Client: The target is the Cupin 2 conserved barrel domain protein from Pseudodesulfovibrio: MKVIRYTDVDPVELKVAGPGVTGRVVIGKADDDVNFCMRVIELEPGAQIPPHAHPWEHQQFYHAGTGYVVRDGEKLPLGPGSVVYVAPDEVHHVVNTGDTPMVLVCLIPKGVPEI

My starting nanobody, numbered sequentially, is: QVQLVESVGGLVQPGDSLRLSCAASGPIEEYYIMAWFRQVPGKEREFVSHISYNGYTKYADSVEGRFTISRDSAKRTVYLQMNTLAPEDTAAYYCAATKYWFEDLEYPEYYKSWGQGTLVTVSS

In silico complex, binder last:
Amino acid sequence: MKVIRYTDVDPVELKVAGPGVTGRVVIGKADDDVNFCMRVIELEPGAQIPPHAHPWEHQQFYHAGTGYVVRDGEKLPLGPGSVVYVAPDEVHHVVNTGDTPMVLVCLIPKGVPEI
Amino acid sequence: QVQLVESVGGLVQPGDSLRLSCAASGPIEEYYIMAWFRQVPGKEREFVSHISYNGYTKYADSVEGRFTISRDSAKRTVYLQMNTLAPEDTAAYYCAATKYWFEDLEYPEYYKSWGQGTLVTVSS
Repeated sequence: MKVIRYTDVDPVELKVAGPGVTGRVVIGKADDDVNFCMRVIELEPGAQIPPHAHPWEHQQFYHAGTGYVVRDGEKLPLGPGSVVYVAPDEVHHVVNTGDTPMVLVCLIPKGVPEI
Repeated sequence: QVQLVESVGGLVQPGDSLRLSCAASGPIEEYYIMAWFRQVPGKEREFVSHISYNGYTKYADSVEGRFTISRDSAKRTVYLQMNTLAPEDTAAYYCAATKYWFEDLEYPEYYKSWGQGTLVTVSS
């Protein structure tokens, strides 16, 4: 059984987004034969994860902060308690519009790049 | 759909330089990754380089230090500057594009848009 605080894991810059967006692999392939990788992603105020896609899904829970996700050109509000499913190959785009960090839990399948 | 058109390649001598360009048209967005691959007859397409919309570049070990990828978003064009060419660089060069962005974009199957290819020959 692993019990940590997510802040015990050092953050890594997400290259797809650049400065102001970090990820922590809190549970992943280093924890043996897991079925999912759990990441904690943090966006500084005004930062974004720009439009992009990949051949695997996301399951996301938004822990803190405010902003929006873009679906079919429409901005949909995000805040604490927001749940987002991103299908494989679906272009996705997240913006922190608040003045505090946006923090989310993001699950991806095992066997894909964790960061 | 997205269309990619490479510049004309060429026949050069060992040690020469050559610059390839690839113009994109159609519904290509600025966030697409643009790449160059190359293929020697009888072999699989080999990754050469890619560039992200925010300027992050990656190179195959065999070309790093000699080749430089760049892009001009206003002209929707990607360039490959090839310096210190050797006979081993003789291949058909392909421009490619993808909306995918993740660590392992060195494999051709992740690119959905391709140019027709252009031949670069370095005499032996």

Consultant: Every structure and binding outcome here comes from a computer prediction, not an experiment.

Client: Is the Y56D mutant a stronger binder than the starting sequence?

Consultant: No, it is predicted to be far weaker. Y56, in CDR2, rests against target K15. Aspartate could in principle pair with lysine, but the mutant finds no reliable pose, suggesting that the ring's broad surface matters more.

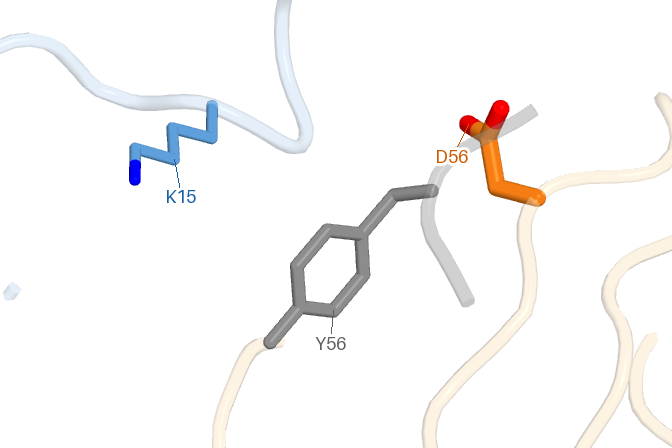
Y56D beside target K15, with the old side chain gray, the new one orange and the target blue. Dashes in these pictures mark polar contacts in a single prediction; the text counts only contacts that most of the models share.

Client: Does N54W improve binding?

Consultant: No, it makes predicted binding much worse. N54, also in CDR2, hydrogen-bonds to the backbone of target K15. With tryptophan the binder's placement becomes uncertain; a bulky ring probably cannot reproduce that bond.

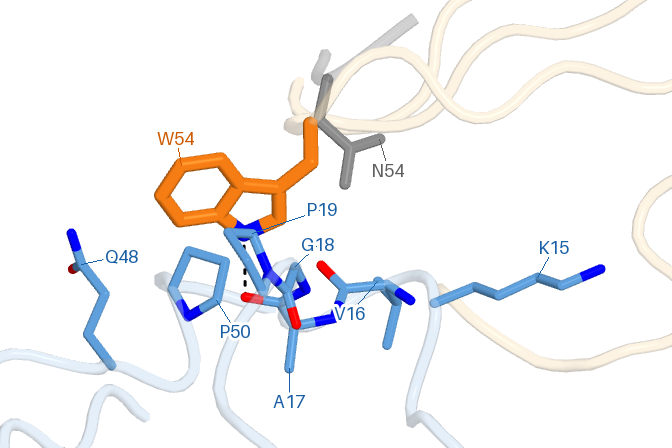
N54W near target K15, V16, A17 and P50.

Client: Following Y31F/Y53E/Y56F, how does the binder compare with the parent sequence?

Consultant: It binds far worse in the model, with no dependable pose. In the parent, Y31 in CDR1 touches target P51, while Y53 in CDR2 meets target P50 and hydrogen-bonds to the V16 backbone. Two hydroxyls go, at 31 and 56, and an acid replaces a ring, so the blame cannot be assigned.

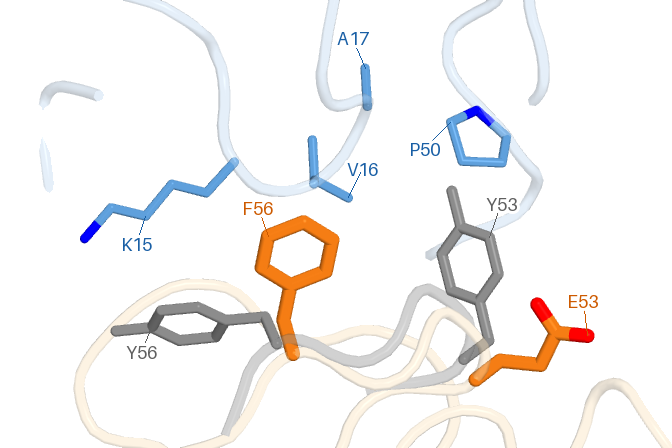
Y56F and Y53E, overlaid on the parent's pose, near target K15, V16 and P50.

Client: Would F102D improve, impair or maintain binding?

Consultant: It likely impairs it severely. F102, in CDR3, lies against target H54, P55 and W56. A small, charged side chain seems ill suited to those rings, and no clear binding mode emerges.

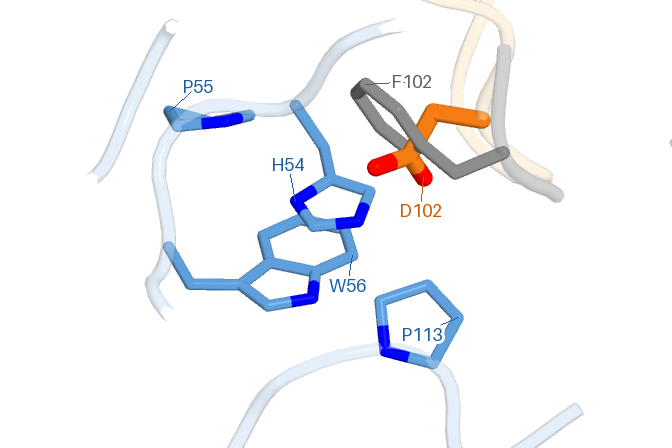
F102D, overlaid on the parent's pose, near target H54, P55 and W56.

Client: What does Y100F do to the interaction?

Consultant: It loosens the predicted interaction greatly. Y100, in CDR3, contacts target A53, H54, P55 and D89, and hydrogen-bonds to D89. Removing just the hydroxyl leaves no trustworthy pose, which points to that bond as an anchor.

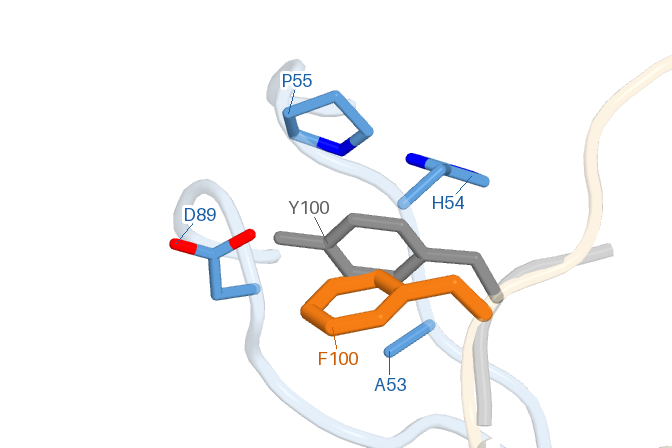
Y100F with target A53, H54, P55 and D89.

Client: Is Y31F/K99M/F102L stronger than the parent sequence?

Consultant: No, it is modelled as far weaker, with an unsettled pose. K99, in CDR3, touches target A53 and V91 and forms a backbone-to-backbone hydrogen bond with A53. Methionine could keep that bond, but the binder also loses Y31's hydroxyl and F102's ring, so the effects are inseparable.

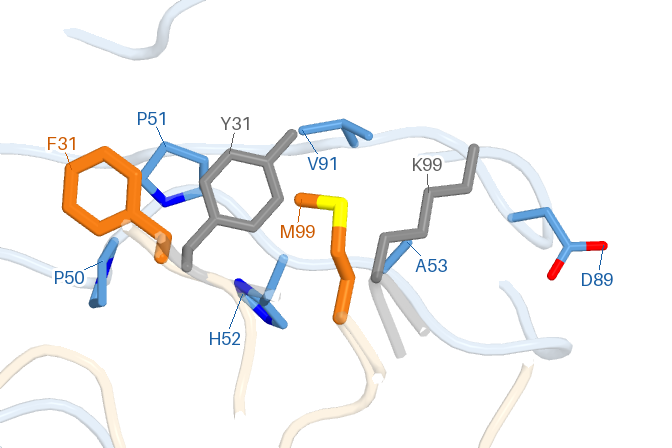
K99M and Y31F near target P51, A53 and V91.

Client: Does Y100W/W101Y/D104M in CDR3 improve binding?

Consultant: No, predicted binding is much worse, and the model cannot place the binder reliably. W101 spans target K15, V16 and H52, its backbone bonding to that of A53; D104 has no consistent contact. Swapping the aromatics may spoil their fit and Y100's bond to target D89, though no mutation is isolated.

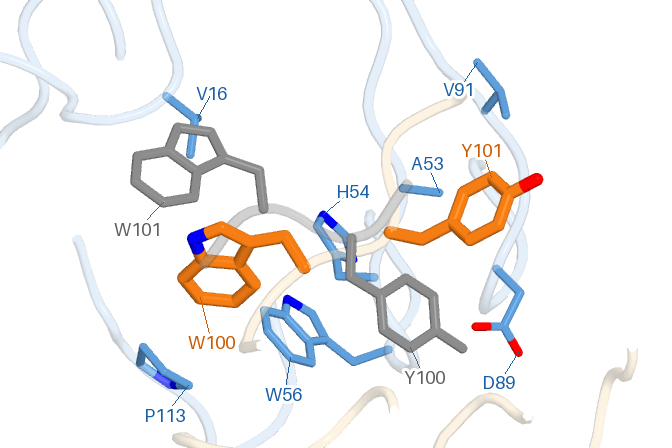
Y100W and W101Y near target V16, A53, H54 and D89.

Client: How does Y31I/K99M/E103F compare with the parent sequence?

Consultant: It is expected to bind far worse. The mutations alter the residues touching target P51, A53, V91 and, for E103 in CDR3, P113. All three add hydrophobic character, but without a credible pose the cause stays open.

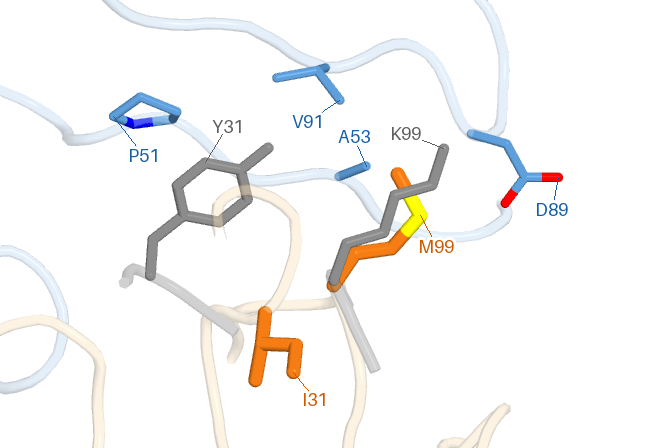
K99M and Y31I near target P51, A53 and V91.

Client: What is your estimate for E103R alone?

Consultant: It likely impairs binding severely, leaving the pose in doubt. E103 only contacts target P113, which does not explain such sensitivity. The charge reversal or added length might disturb CDR3.

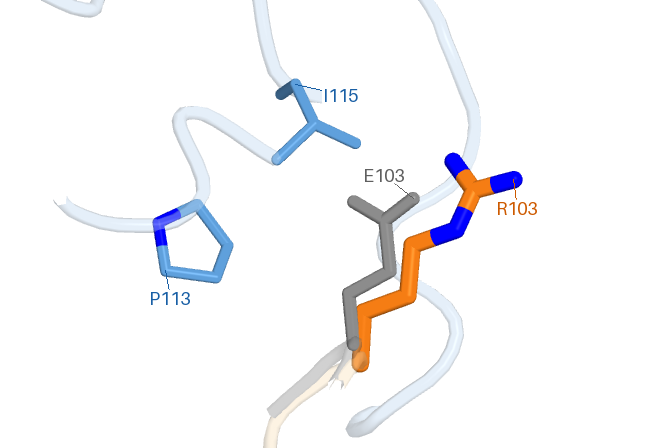
E103R, overlaid on the parent's pose, near target P113 and I115.

Client: What does K99L do to the interaction?

Consultant: It tightens the predicted interaction. L99 keeps the backbone bond to target A53 and the contact with V91, though it no longer nestles against A53. Binder Y31 gains a hydrogen bond to target Q48 and a contact with P50. Leucine plausibly suits the greasy valine better than charged lysine does; the earlier K99M mutants carried other changes, so they cannot test that idea. This becomes the parent sequence.

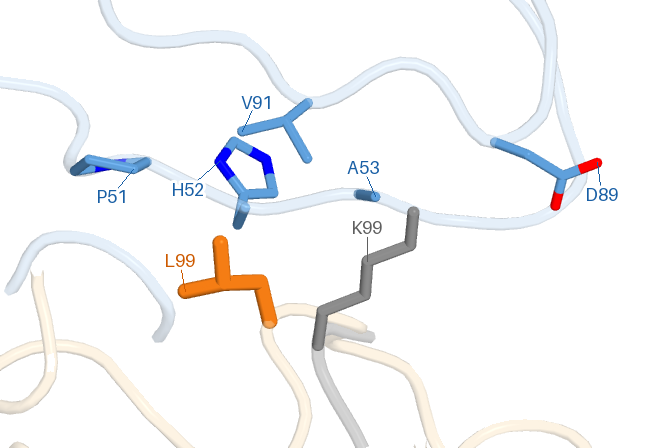
K99L near target P51, A53 and V91.

Client: Is I28L/Y53H/Y107E stronger than that parent?

Consultant: Yes, it is predicted to be stronger. L28, in CDR1, touches target P51 as I28 does in the parent. Binder H53 retains tyrosine's contact and backbone hydrogen bond with target V16, but gives up P50. Position 107, in CDR3, has no stable contact either way, and Y31 loses its bond to target Q48. These contacts do not explain the gain, and no single mutation earns the credit. All three carry forward into the parent sequence.

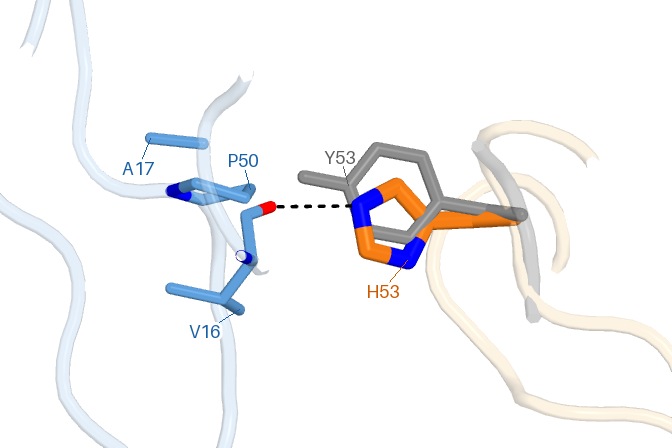
Y53H with target V16, A17 and P50.

Client: Does Y56R/Y100V/W101Q improve binding?

Consultant: No, it makes computed binding much worse, with no convincing pose. Three interface aromatics disappear together. Arginine may repel target K15, valine cannot hydrogen-bond to target D89, and glutamine offers less surface to target V16 and H52; any could contribute.

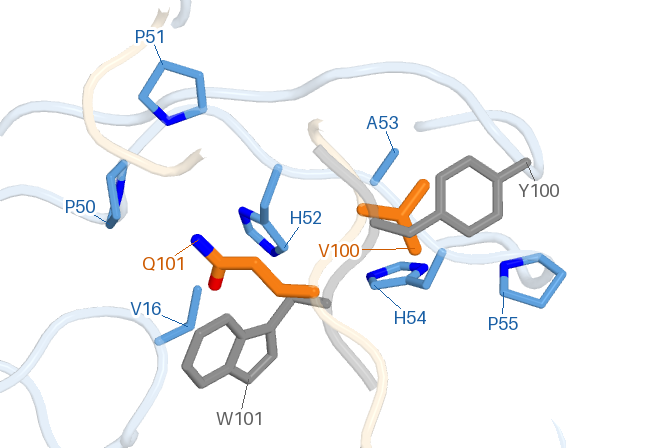
W101Q and Y100V, overlaid on the parent's pose, near target V16, H52, A53 and H54.

Client: How does the binder fare after I33T in CDR1?

Consultant: It is predicted to bind far worse than the parent sequence. Neither residue touches the target consistently, so contacts offer no explanation. Isoleucine may support the binding loops from within.

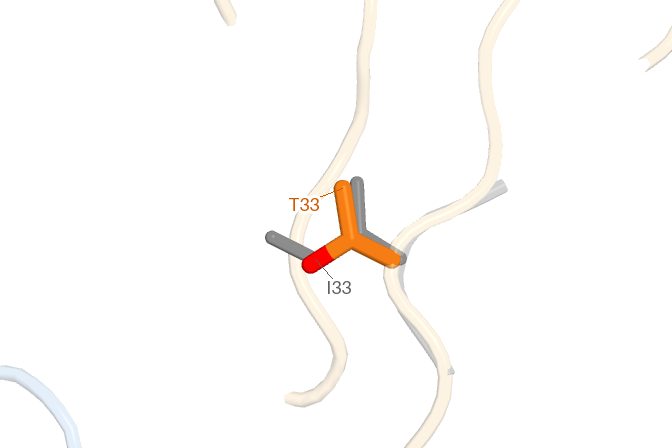
I33T, with no target residue close enough to be drawn.

Client: On this parent, would F102D improve, impair or maintain binding?

Consultant: It likely impairs it severely again. Aspartate loses target H54 and P55 and only grazes W56. Binder W101 trades target K15 for A17 and I49, and N54 gains a hydrogen bond to the target's V16 backbone, but these apparently cannot replace the phenyl ring.

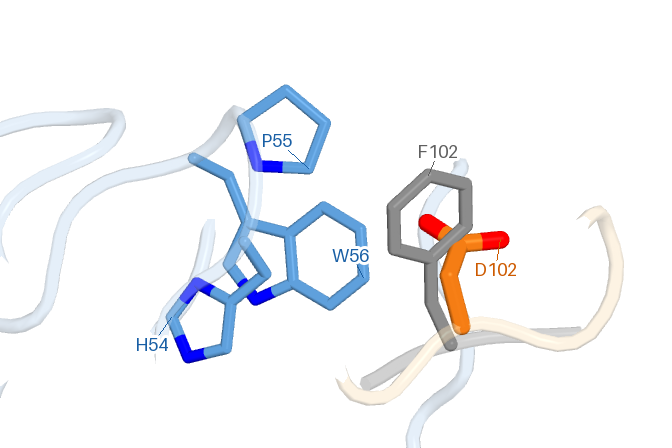
F102D with target H54, P55 and W56.

Client: What does W101M do to the interaction?

Consultant: It loosens it in the model. Methionine keeps target V16, H52 and the A53 backbone bond, and adds A17, P50 and a backbone hydrogen bond to H54, but loses K15. Binder F102 gains target P113, while binder H53 stops pressing against V16. Tryptophan's broad, rigid ring seems worth more than the new contacts.

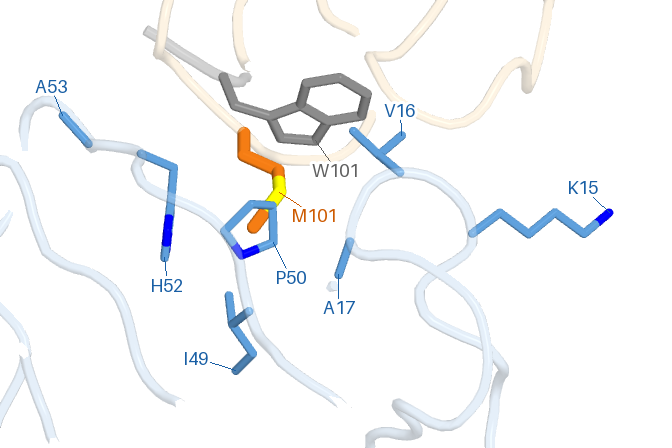
W101M near target K15, V16, A17, P50 and H52.

Client: Is Y31L stronger than the parent sequence?

Consultant: No, it is predicted to be far weaker. Y31 lies against target P50 and P51, whereas leucine makes no lasting contact. Aromatic rings stack well on prolines, which may be what leucine lacks.

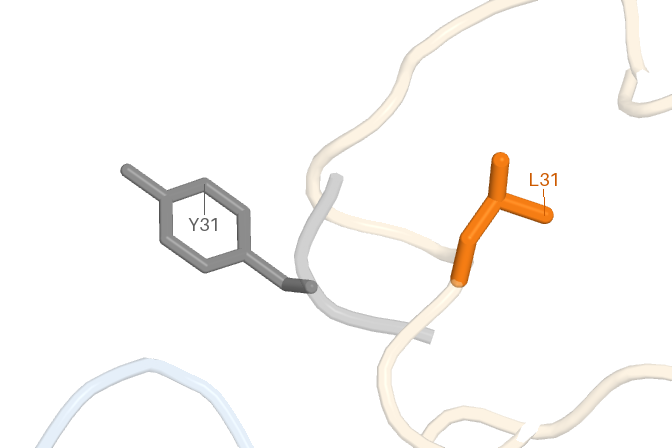
Y31L, with the old binder overlaid on the new pose and no target residue close enough to be drawn.

Client: Does W101L improve binding?

Consultant: No, it makes predicted binding worse. Like methionine, leucine keeps target V16, H52 and the A53 bond, gains A17 and a backbone bond to H54, and loses K15. Binder I33 and Y56 now reach target V16, and F102 reaches P113, but binder H53 loses its hold on V16 and L99 loses V91. A smaller side chain here appears to unsettle neighboring contacts.

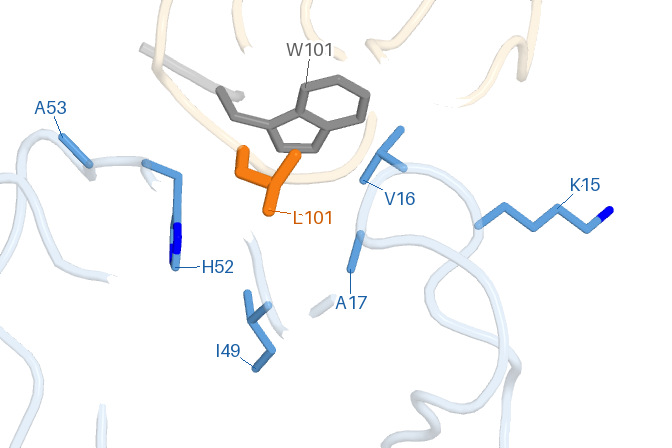
W101L near target K15, V16, A17 and H52.

Client: Which design is best overall, and what does this target want?

Consultant: The best carries I28L/Y53H/K99L/Y107E: QVQLVESVGGLVQPGDSLRLSCAASGPLEEYYIMAWFRQVPGKEREFVSHISHNGYTKYADSVEGRFTISRDSAKRTVYLQMNTLAPEDTAAYYCAATLYWFEDLEEPEYYKSWGQGTLVTVSS

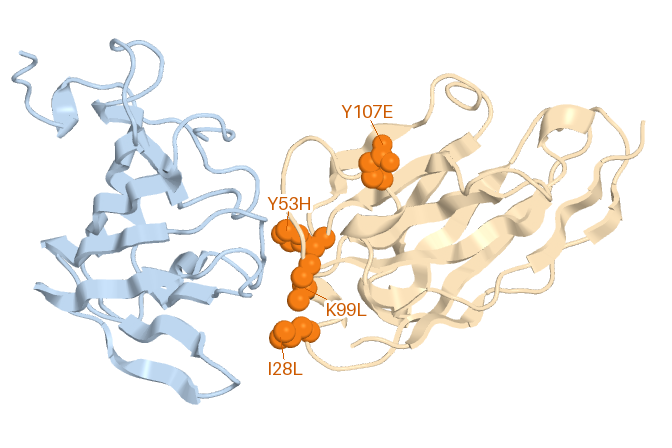
The final complex, with the target pale blue, the binder pale orange and the side chains that differ from the start as orange spheres.

Consultant: It is predicted to bind far better than the starting sequence, although its interface is modelled with only moderate confidence.

The site is mostly loops, and the predictions favor a hydrophobic, aromatic stretch of CDR3 across it: leucine at 99 against target V91, tyrosine at 100 bonding to D89, tryptophan at 101 spanning K15, V16 and H52, and phenylalanine at 102 against H54, P55 and W56. The backbones of 99 and 101 both bond to target A53.

Around that core, they favor tyrosine at 31 on target P50 and P51, with leucine or isoleucine at 28 also meeting P51. In CDR2, histidine or tyrosine at 53 and asparagine at 54 bond to the target backbone at V16 and K15, and tyrosine at 56 covers K15.

They disfavor aspartate at 56 or 102, aliphatic replacements at 31 or 101, tryptophan at 54, arginine at 103 and losing Y100's hydroxyl. They also favor keeping I33, even though it makes no steady contact with the target.